# Side-chain edits in a minibinder against a Streptomyces SMI1/KNR4 family protein

Target, an SMI1/KNR4 family protein from Streptomyces (possibly a single domain of it): MADPTRSAWFNRMTATGLTVSGDPAPVGVPSVIEAMQSVANWEVQPVAEVPLSHPEALQEVDRQWYTQATHNGLFGEGNSFLLSISGSGSSAFGWVVVKWVPGAELAPRLARAEEGLDFVAMSMDGRVVCAVTEEEYEYWIVVQHLR

Starting binder, 85 residues: MSDEELREALEELLENPENAEEAFRRAAEALGVEVPPGFPAIFKGIRRAHRFGFDVSGALRAFADYLLGEASEEEVKSALEEALR

Co-folded model of the target and the binder:
């Protein structure tokens, strides 16, 4: 039976234009909570920053995030990766397997909701986390190598 | 700064993770407490943790203890690490 909160969360994810797979997340990869911990660590440095004042900030966040994700090996077969977006109870929903496709708009579409654009993504092998956070004056693109 | 303004800054620090750094700076200025150069990074980590849904209240309380001379910079760092567990 579908949980209404999970359904609303899932609908937000599909609105991004990503392909949402019905496949189960791989076993043995770090949890969403572990990925969030790696990004929240106070020693974290962003690999890229986009000022909030940038005239096309959210589009630039997507561009920078995609570039960093590609460079750091986030995307697996068919551009697949694991995603968790902001929302009530999101840490309990776990990873969702998604695919990046042309026309996807992750940051701009997530930013339309009150929950905000913050998200964590992980490679299918659990080796890398790519995330976006909204800081006081800029958006951060964060890459963490977990293994 | 009036006593009421200091009280408001301390309440903001403890209750509003999104604005905790600014509240801390206002309270520190009013109390004449020096802000360690590492604290901005710790506040940013707290903000990220809060946005991901972690309970950061213990870390914010550690900052208040620092202002009162009851916690060290290292104890504040440890409180953030504890909040992330």
């Amino acid at each position: 039976m579908a949980d209404p909160t999970r359904s609303a969360w899932f609908n937000r994810m599909t609105a991004t234009g990503l392909t949402v797979s019905g496949d189960p997340a791989p076993v043995g990869v770090p949890s969403v909570i572990e990925a969030m911990q790696s990004v929240a660590n106070w020693e974290v440095q962003p690999v890229a920053e986009v000022p909030l004042s940038h005239p096309e900030a959210l589009q630039e966040v997507d561009r920078q995030w995609y570039t960093q994700a590609t460079h750091n090996g986030l995307f697996g077969e068919g551009n697949s990766f694991l995603l968790s977006i902001s929302g009530s109870g999101s840490s309990a929903f776990g990873w969702v397997v998604v695919k990046w496709v042309p026309g996807a708009e992750l940051a701009p579409r997530l930013a339309r909701a009150e929950e905000g654009l913050d998200f964590v993504a992980m490679s299918m092998d659990g080796r890398v986390v790519c995330a976006v956070t909204e800081e006081e004056y800029e958006y951060w693109i964060v890459v963490q190598h977990l293994r | 700064m009036s006593d009421e303004e200091l009280r408001e800054a301390l309440e903001e620090l403890l209750e509003n993770p999104e604005n905790a750094e600014e509240a801390f700076r206002r309270a520190a200025e009013a109390l004449g407490v020096e802000v360690p150069p590492g604290f901005p990074a710790i506040f940013k980590g707290i903000r990220r943790a809060h946005r991901f849904g972690f309970d950061v209240s213990g870390a914010l309380r550690a900052f208040a203890d620092y202002l009162l001379g009851e916690a060290s910079e290292e104890e504040v760092k440890s409180a953030l690490e504890e909040a992330l567990r």

The site on the target combines a largely nonpolar patch (Ile33, Met36, Val39, Ala40, Val120), the aromatic Trp42 and Trp140, and the acidic Asp118, Glu134, Glu135 and Glu136. The binder meets it mainly through helix 3, the loop that follows, and helix 5. All structures and effects described here come from computer prediction, and none has been tested by experiment. Each variant is built on, and compared with, the best design so far, called the template.

## 1. Ile42 to Leu, Ala49 to Val

These helix 3 edits are predicted to reduce affinity greatly. Binder Ile42 rests against target Trp42, whereas leucine finds no stable contact, and Val49 only grazes target Ile33 and Met36. The binder shifts, and its Arg48 loses the hydrogen bond to the backbone of target Asn41. Even conservative changes of shape may therefore disturb this helix's fit. The starting design remains the template.

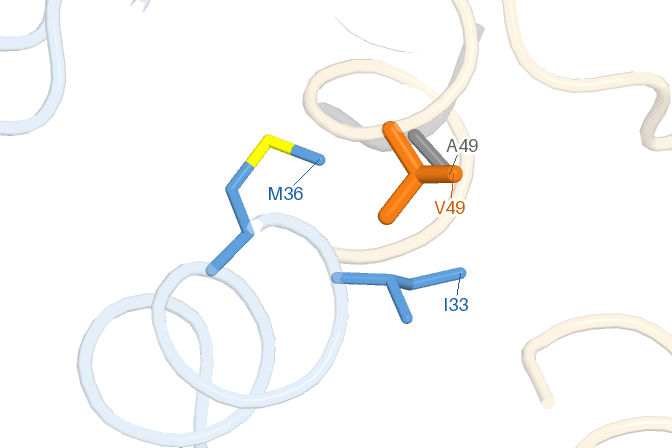
Ala49 to Val near target Ile33 and Met36, with the old binder laid onto the new pose, the old side chain gray, the new one orange and target residues blue. The close-ups each come from a single predicted structure, whose polar contacts are dashed; the text counts only contacts that most of the models share.

## 2. Arg48 to Gln, Phe52 to His

Modelled binding falls after these helix 3 edits. Arg48 forms a salt bridge with target Glu135, hydrogen-bonds to the backbone of Val39 and Asn41, and lies against Trp140, while the shorter, neutral glutamine touches only Thr133. Phe52 sits on the target's nonpolar patch. In a shifted pose, histidine keeps target Met36 and Val120 and gains hydrogen bonds to Ser84 and Ile85, which apparently do not compensate. Neither edit is kept.

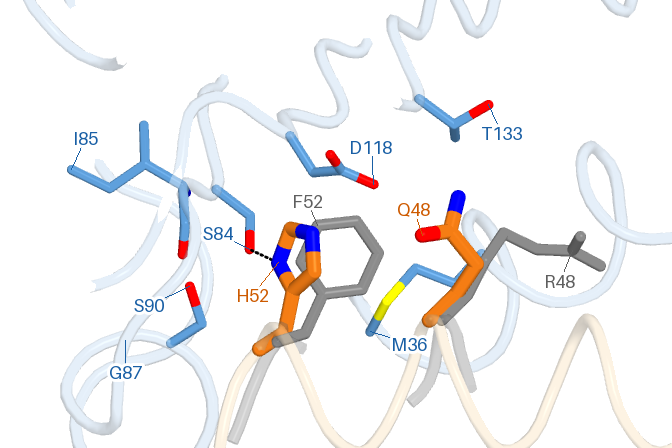
Phe52 to His and Arg48 to Gln near target Met36, Ser84, Ile85 and Thr133, with the old binder laid onto the new pose.

## 3. Gly45 to Ala, Lys77 to Val

This variant is expected to bind more tightly than the template. Gly45 in helix 3 hardly reaches target Trp42, but alanine's methyl group packs against it. In helix 5, valine preserves the contact that Lys77 makes with the same ring. A more nonpolar surround for the tryptophan and alanine's preference for helices could both contribute. The variant becomes the template.

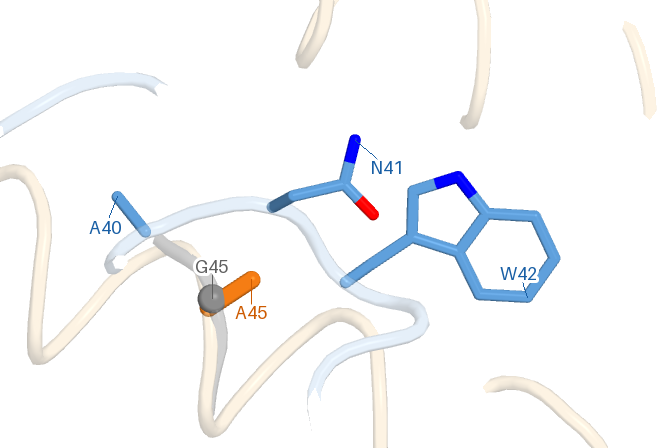
Gly45 to Ala beside target Ala40, Asn41 and Trp42.

## 4. Arg48 to Lys, Arg51 to Asn

The double substitution sharply lowers predicted affinity, and no reliable binding geometry emerges. In the template, Arg51 of helix 3 forms salt bridges with target Asp118 and Glu134. Asparagine lacks its charge and reach, while lysine at 48 keeps the charge but not the guanidinium group that can serve several hydrogen-bond acceptors at once. Either loss could matter, and both edits are discarded.

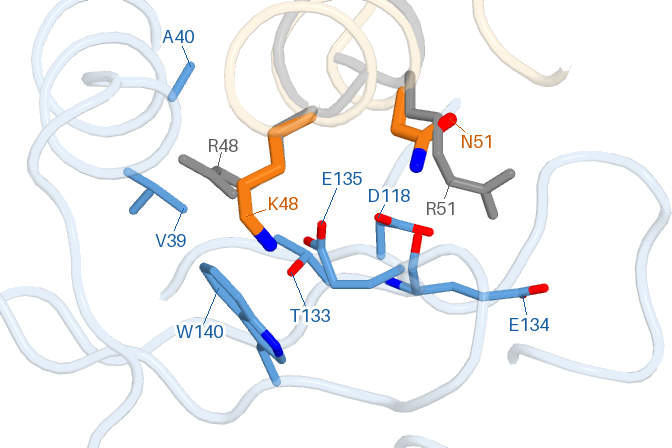
Arg48 to Lys and Arg51 to Asn near target Asp118, Glu134, Glu135 and Trp140, with the variant laid onto the earlier pose.

## 5. Phe54 to Asp, Leu84 to Glu

Computed binding is much weaker after these edits, with the binder's position left uncertain. In the template, the loop residue Phe54 covers target Ile33, Met36 and Gln37, and Leu84 of helix 5 lies on target Ala40. Carboxylates are costly to strip of water and probably suit neither surface. The template stands.

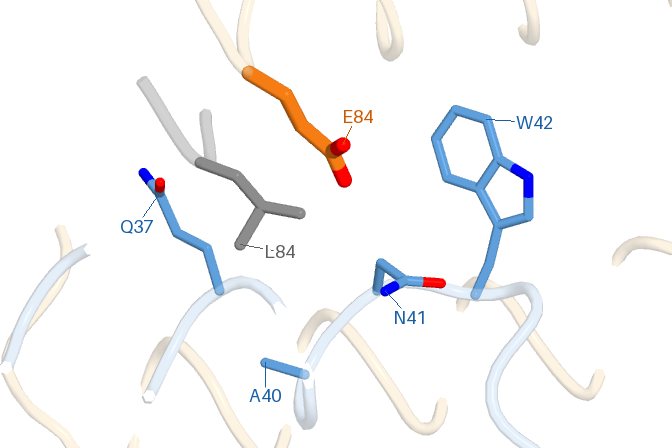
Leu84 to Glu near target Gln37, Ala40, Asn41 and Trp42.

## 6. Ile42 to Val, Phe54 to Asn

The variant is expected to bind far less tightly, and again cannot be placed with confidence. Valine shortens a side chain that reaches target Trp42, and asparagine removes the ring over target Ile33 and Met36. Because this replacement for Phe54 is neutral, lost nonpolar surface is a more general explanation than added charge, although the edit is not tested alone. Neither is retained.

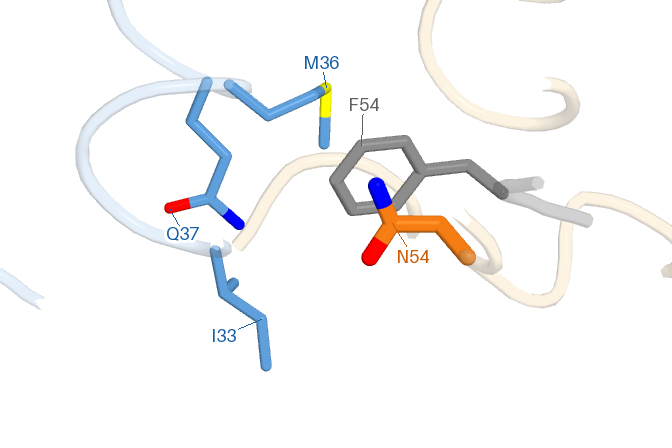
Phe54 to Asn near target Ile33, Met36 and Gln37.

## 7. Arg48 to Leu, Arg85 to Leu

These substitutions are predicted to reduce affinity greatly. Leu48 touches target Met36, Asp118 and Thr133 but cannot supply arginine's side-chain hydrogen bonds or salt bridge. The binder shifts, its Lys44 and Arg47 pair with target Glu135, and its Ala45 leaves target Trp42. The terminal Arg85 only brushes target Gln37 in the template, so position 48 is the likelier cause. The template is unchanged.

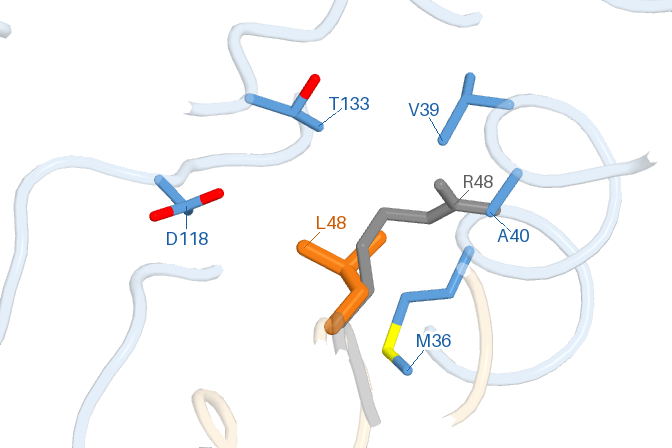
Arg48 to Leu near target Met36, Asp118 and Thr133, with the old binder laid onto the new pose.

## 8. Ala41 to Ile, Leu84 to Trp

Modelled binding drops steeply after these edits. Both larger side chains reach target Trp42, Ile41 from helix 3 and Trp84 from helix 5. However, position 84 loses its backbone hydrogen bond to target Gln37, and binder Arg48 trades the backbone of target Val39 for that of Ala40. The added bulk may distort an already close fit, and the variant is set aside.

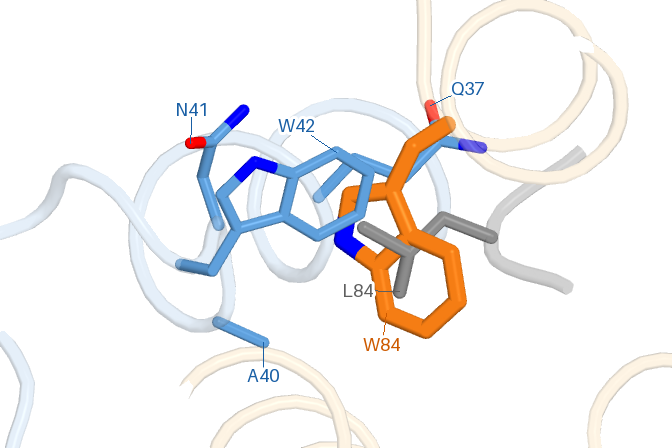
Leu84 to Trp near target Gln37, Ala40, Asn41 and Trp42.

## 9. Arg51 to Phe, Leu80 to Gly

This variant is expected to bind less tightly than the template. Phe51 gives up the salt bridges to target Asp118 and Glu134 and makes only glancing contact. Glycine in helix 5 removes the side chain that Leu80 places on target Trp42, and may also loosen the helix. Binder Glu81 and Leu84 now touch that ring, apparently without making up the loss. The template stands.

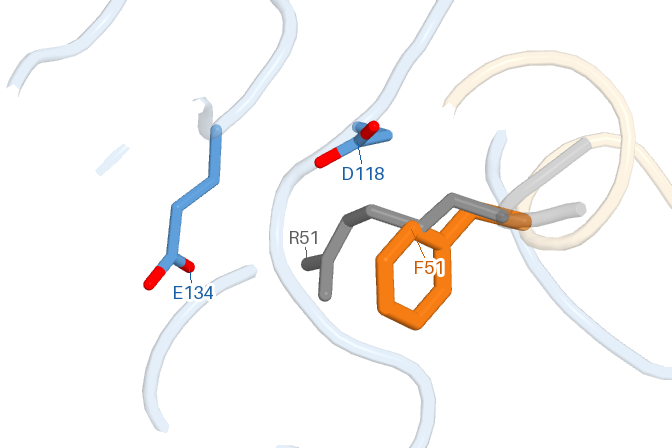
Arg51 to Phe near target Asp118 and Glu134.

## 10. Arg51 to Val, Val77 to Asp

The pair of substitutions sharply lowers predicted affinity. Val51 touches target Asp118 and makes a backbone hydrogen bond with Gly87, but cannot form salt bridges. Asp77 still meets target Trp42, though a carboxylate is probably a poor partner for the ring. The binder also shifts, and its Arg48 loses packing against target Val39 and Glu135. Neither edit is kept.

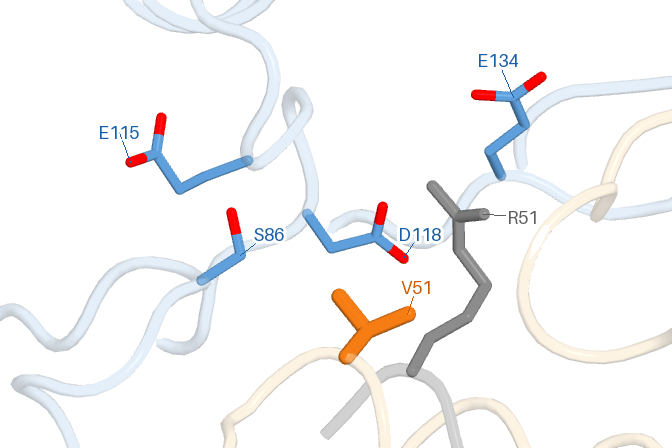
Arg51 to Val near target Ser86, Glu115, Asp118 and Glu134.

## 11. Arg51 to Tyr, Val77 to Lys

Computed binding is much weaker after these edits. Tyr51 scarcely reaches target Asp118, so its hydroxyl does not stand in for the lost salt bridges. Lys77 restores the starting residue and still contacts target Trp42. The reversion may contribute, but every replacement of Arg51 has accompanied a decline, suggesting that this acidic pocket needs its positive charge. The template is unchanged.

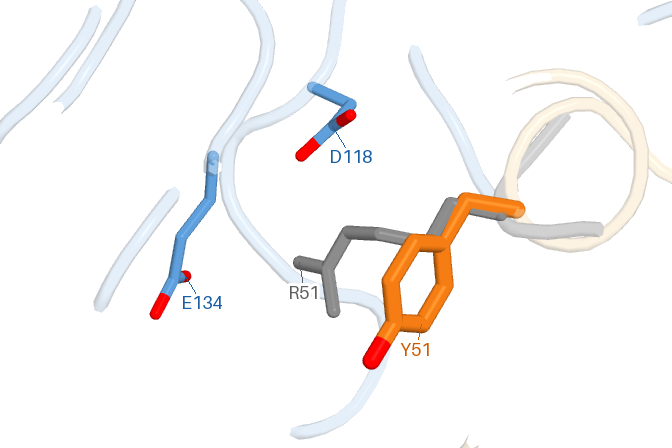
Arg51 to Tyr near target Asp118 and Glu134.

## 12. Arg48 to Gln, Phe54 to Met

The variant is expected to bind less tightly. Gln48 hydrogen-bonds to target Asp118 in place of arginine's network around Glu135. Met54 keeps nonpolar contact with target Ile33 and Met36, which may be why the decline is milder than with aspartate or asparagine there. The binder nevertheless shifts, drawing its Ile42 and Ala45 away from target Trp42. Both edits are discarded.

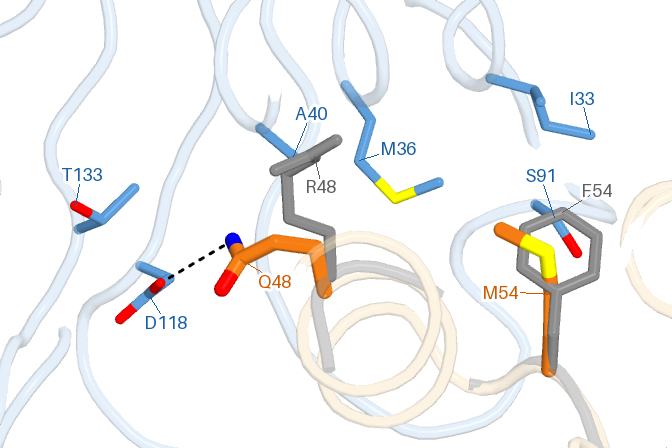
Arg48 to Gln and Phe54 to Met near target Ile33, Met36, Ala40 and Asp118, with the old binder laid onto the new pose.

## 13. Pro40 to Glu, Ala41 to Gly

These helix 3 substitutions are predicted to reduce affinity. Binder position 40 has no stable target contact before or after, and position 41 only skims target Trp42 in both cases. The contacts do not explain the result, although replacing proline and introducing glycine could make the early part of the helix more flexible. The template stands.

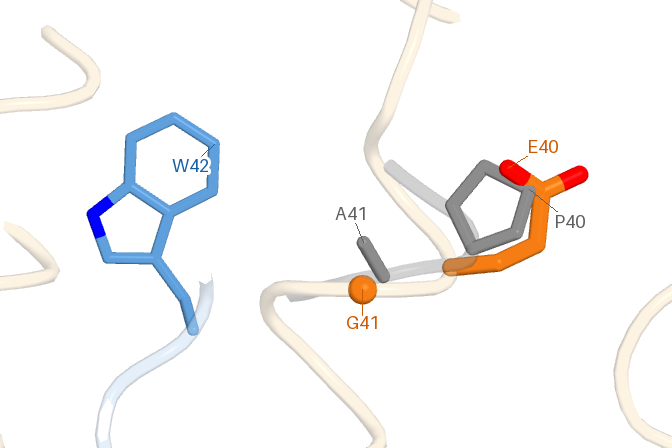
Ala41 to Gly and Pro40 to Glu near target Trp42.

## 14. Gly38 to Val, Leu80 to Phe

Modelled binding improves after these edits. Binder Gly38 in helix 3 makes no lasting target contact, whereas valine reaches target Trp42. Phe80 keeps leucine's contact with that residue from helix 5 and offers it a broad aromatic surface. Together they plausibly enclose the indole ring more fully, though their separate shares are unknown. The variant becomes the template.

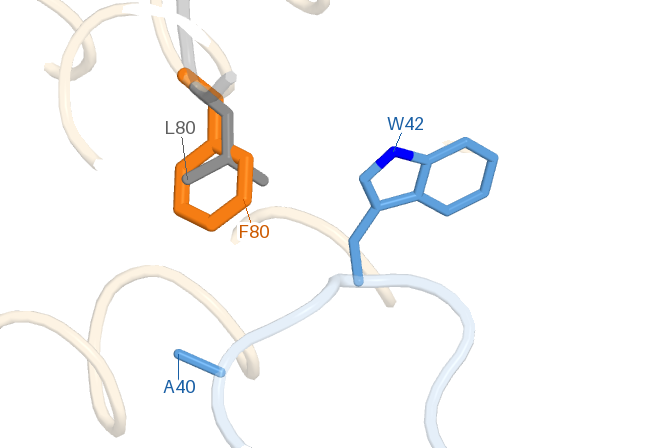
Leu80 to Phe beside target Ala40 and Trp42.

## 15. Glu22 to Arg, Ala41 to Gly

This variant is expected to bind less tightly than the template. Arg22 in helix 2 gains a salt bridge to target Glu136 and a hydrogen bond to Tyr137, where glutamate has no stable contact. Gly41, like alanine, only skims target Trp42. Glycine here has now twice accompanied a decline, so a cost to helix 3 may outweigh the new peripheral bonds. Neither edit is retained.

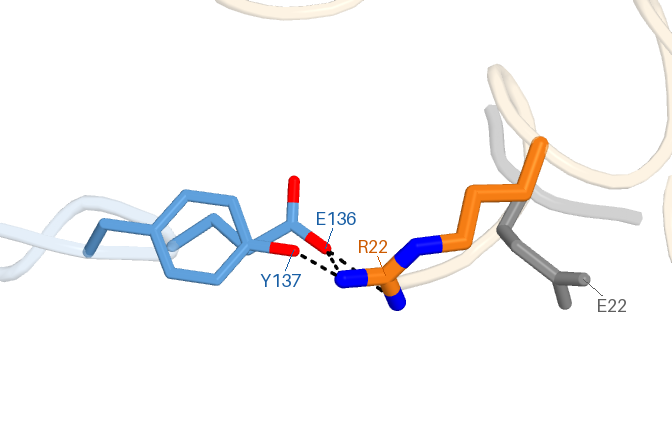
Glu22 to Arg near target Glu136 and Tyr137.

## 16. Glu22 to Arg, Leu60 to Ala

The substitutions are roughly neutral with respect to predicted affinity. Arg22 forms no lasting contact this time, and position 60 in helix 4 has none with either side chain. The salt bridge to target Glu136 thus seems unreliable, and suspicion for the preceding decline falls further on Gly41. The template is unchanged.

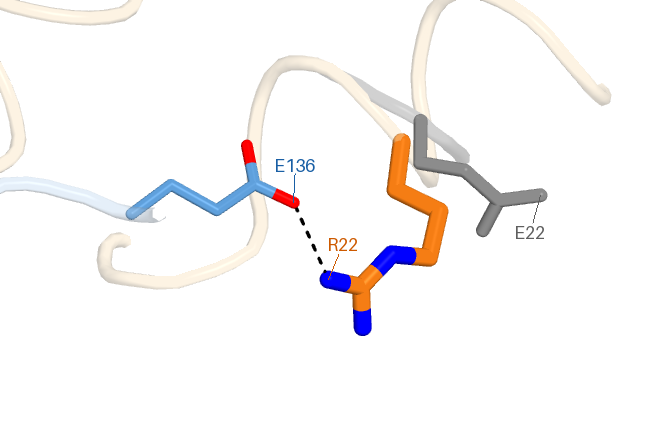
Glu22 to Arg near target Glu136.

## 17. Ile42 to Trp, Phe52 to Leu

Computed binding weakens after these edits. The binder's new tryptophan still meets the target's Trp42, but binder Val38 loses that contact, perhaps through crowding. Leu52 retains target Met36 and Val39 while losing Ala40, Val120 and Thr133, which suggests that it underfills the space phenylalanine occupies. The variant is set aside.

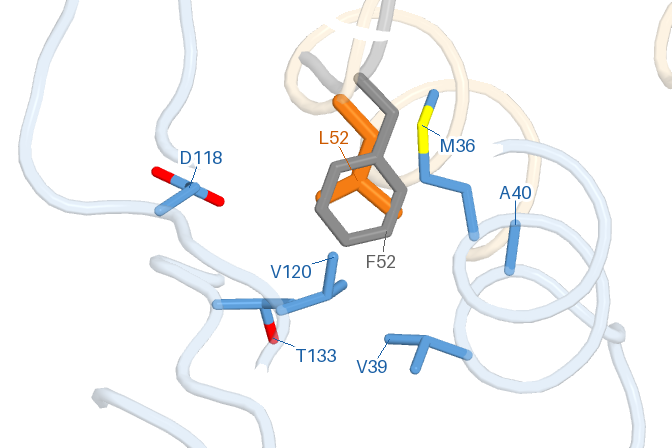
Phe52 to Leu near target Met36, Val39, Ala40, Val120 and Thr133.

## 18. Asn19 to Ser, Phe63 to Leu

This variant is expected to bind more tightly than the template. The loop residue Asn19 only brushes target Glu136, and serine has no stable contact. Position 63 in helix 4 makes none before or after. The contacts offer no explanation, though an effect on the binder's own packing is possible. Both edits are carried forward.

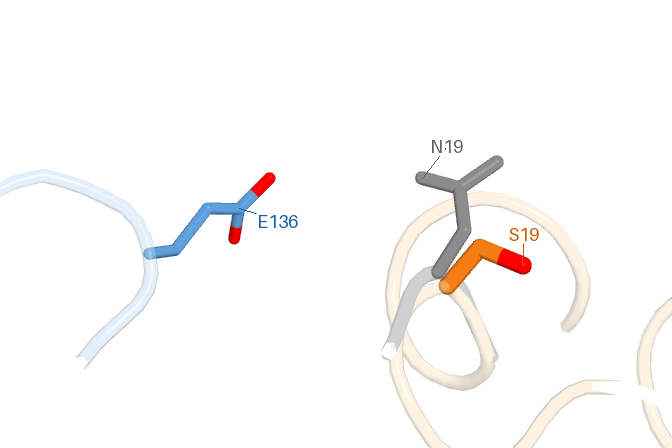
Asn19 to Ser near target Glu136.

## The final design and what the target favors

The last variant is the best overall, with a confidently modelled interface and predicted binding far stronger than at the start. It carries Asn19 to Ser, Gly38 to Val, Gly45 to Ala, Phe63 to Leu, Lys77 to Val and Leu80 to Phe.

Final binder: MSDEELREALEELLENPESAEEAFRRAAEALGVEVPPVFPAIFKAIRRAHRFGFDVSGALRALADYLLGEASEEEVVSAFEEALR

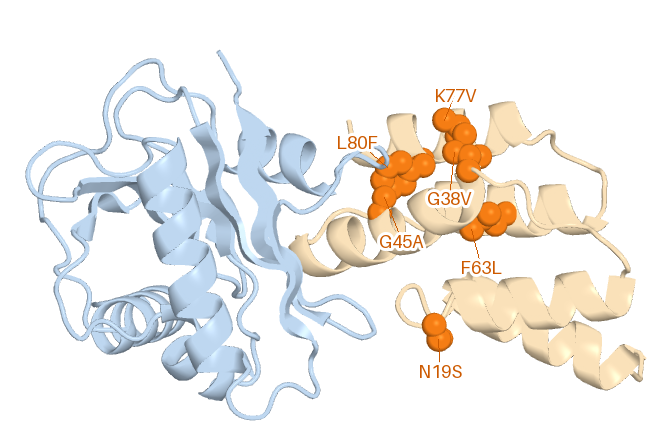
The whole final complex, with the target pale blue, the binder pale orange and the side chains that differ from the start as orange spheres.

Since all edits come in pairs, preferences at single positions are inferences. The predictions favor arginine at binder positions 48 and 51, the first engaging target Glu135 and the backbone of Val39 and Asn41, the second bridging Asp118 and Glu134. They favor phenylalanine at 52 and 54 over the patch around target Met36, with Leu84 against target Ala40. The gains that contacts can explain center on target Trp42, surrounded by the binder's nonpolar Val38, Ile42, Ala45, Val77 and Phe80.

The predictions disfavor replacing either arginine, putting polar or smaller side chains on the nonpolar patch, and introducing glycine at binder position 41 or 80. Extra bulk at 41, 42 or 84 also accompanies weaker modelled binding, and a peripheral salt bridge to target Glu136 brings no evident benefit. What they favor is a closely fitted nonpolar cradle for target Trp42 that leaves the arginines and the Phe52 and Phe54 rings in place.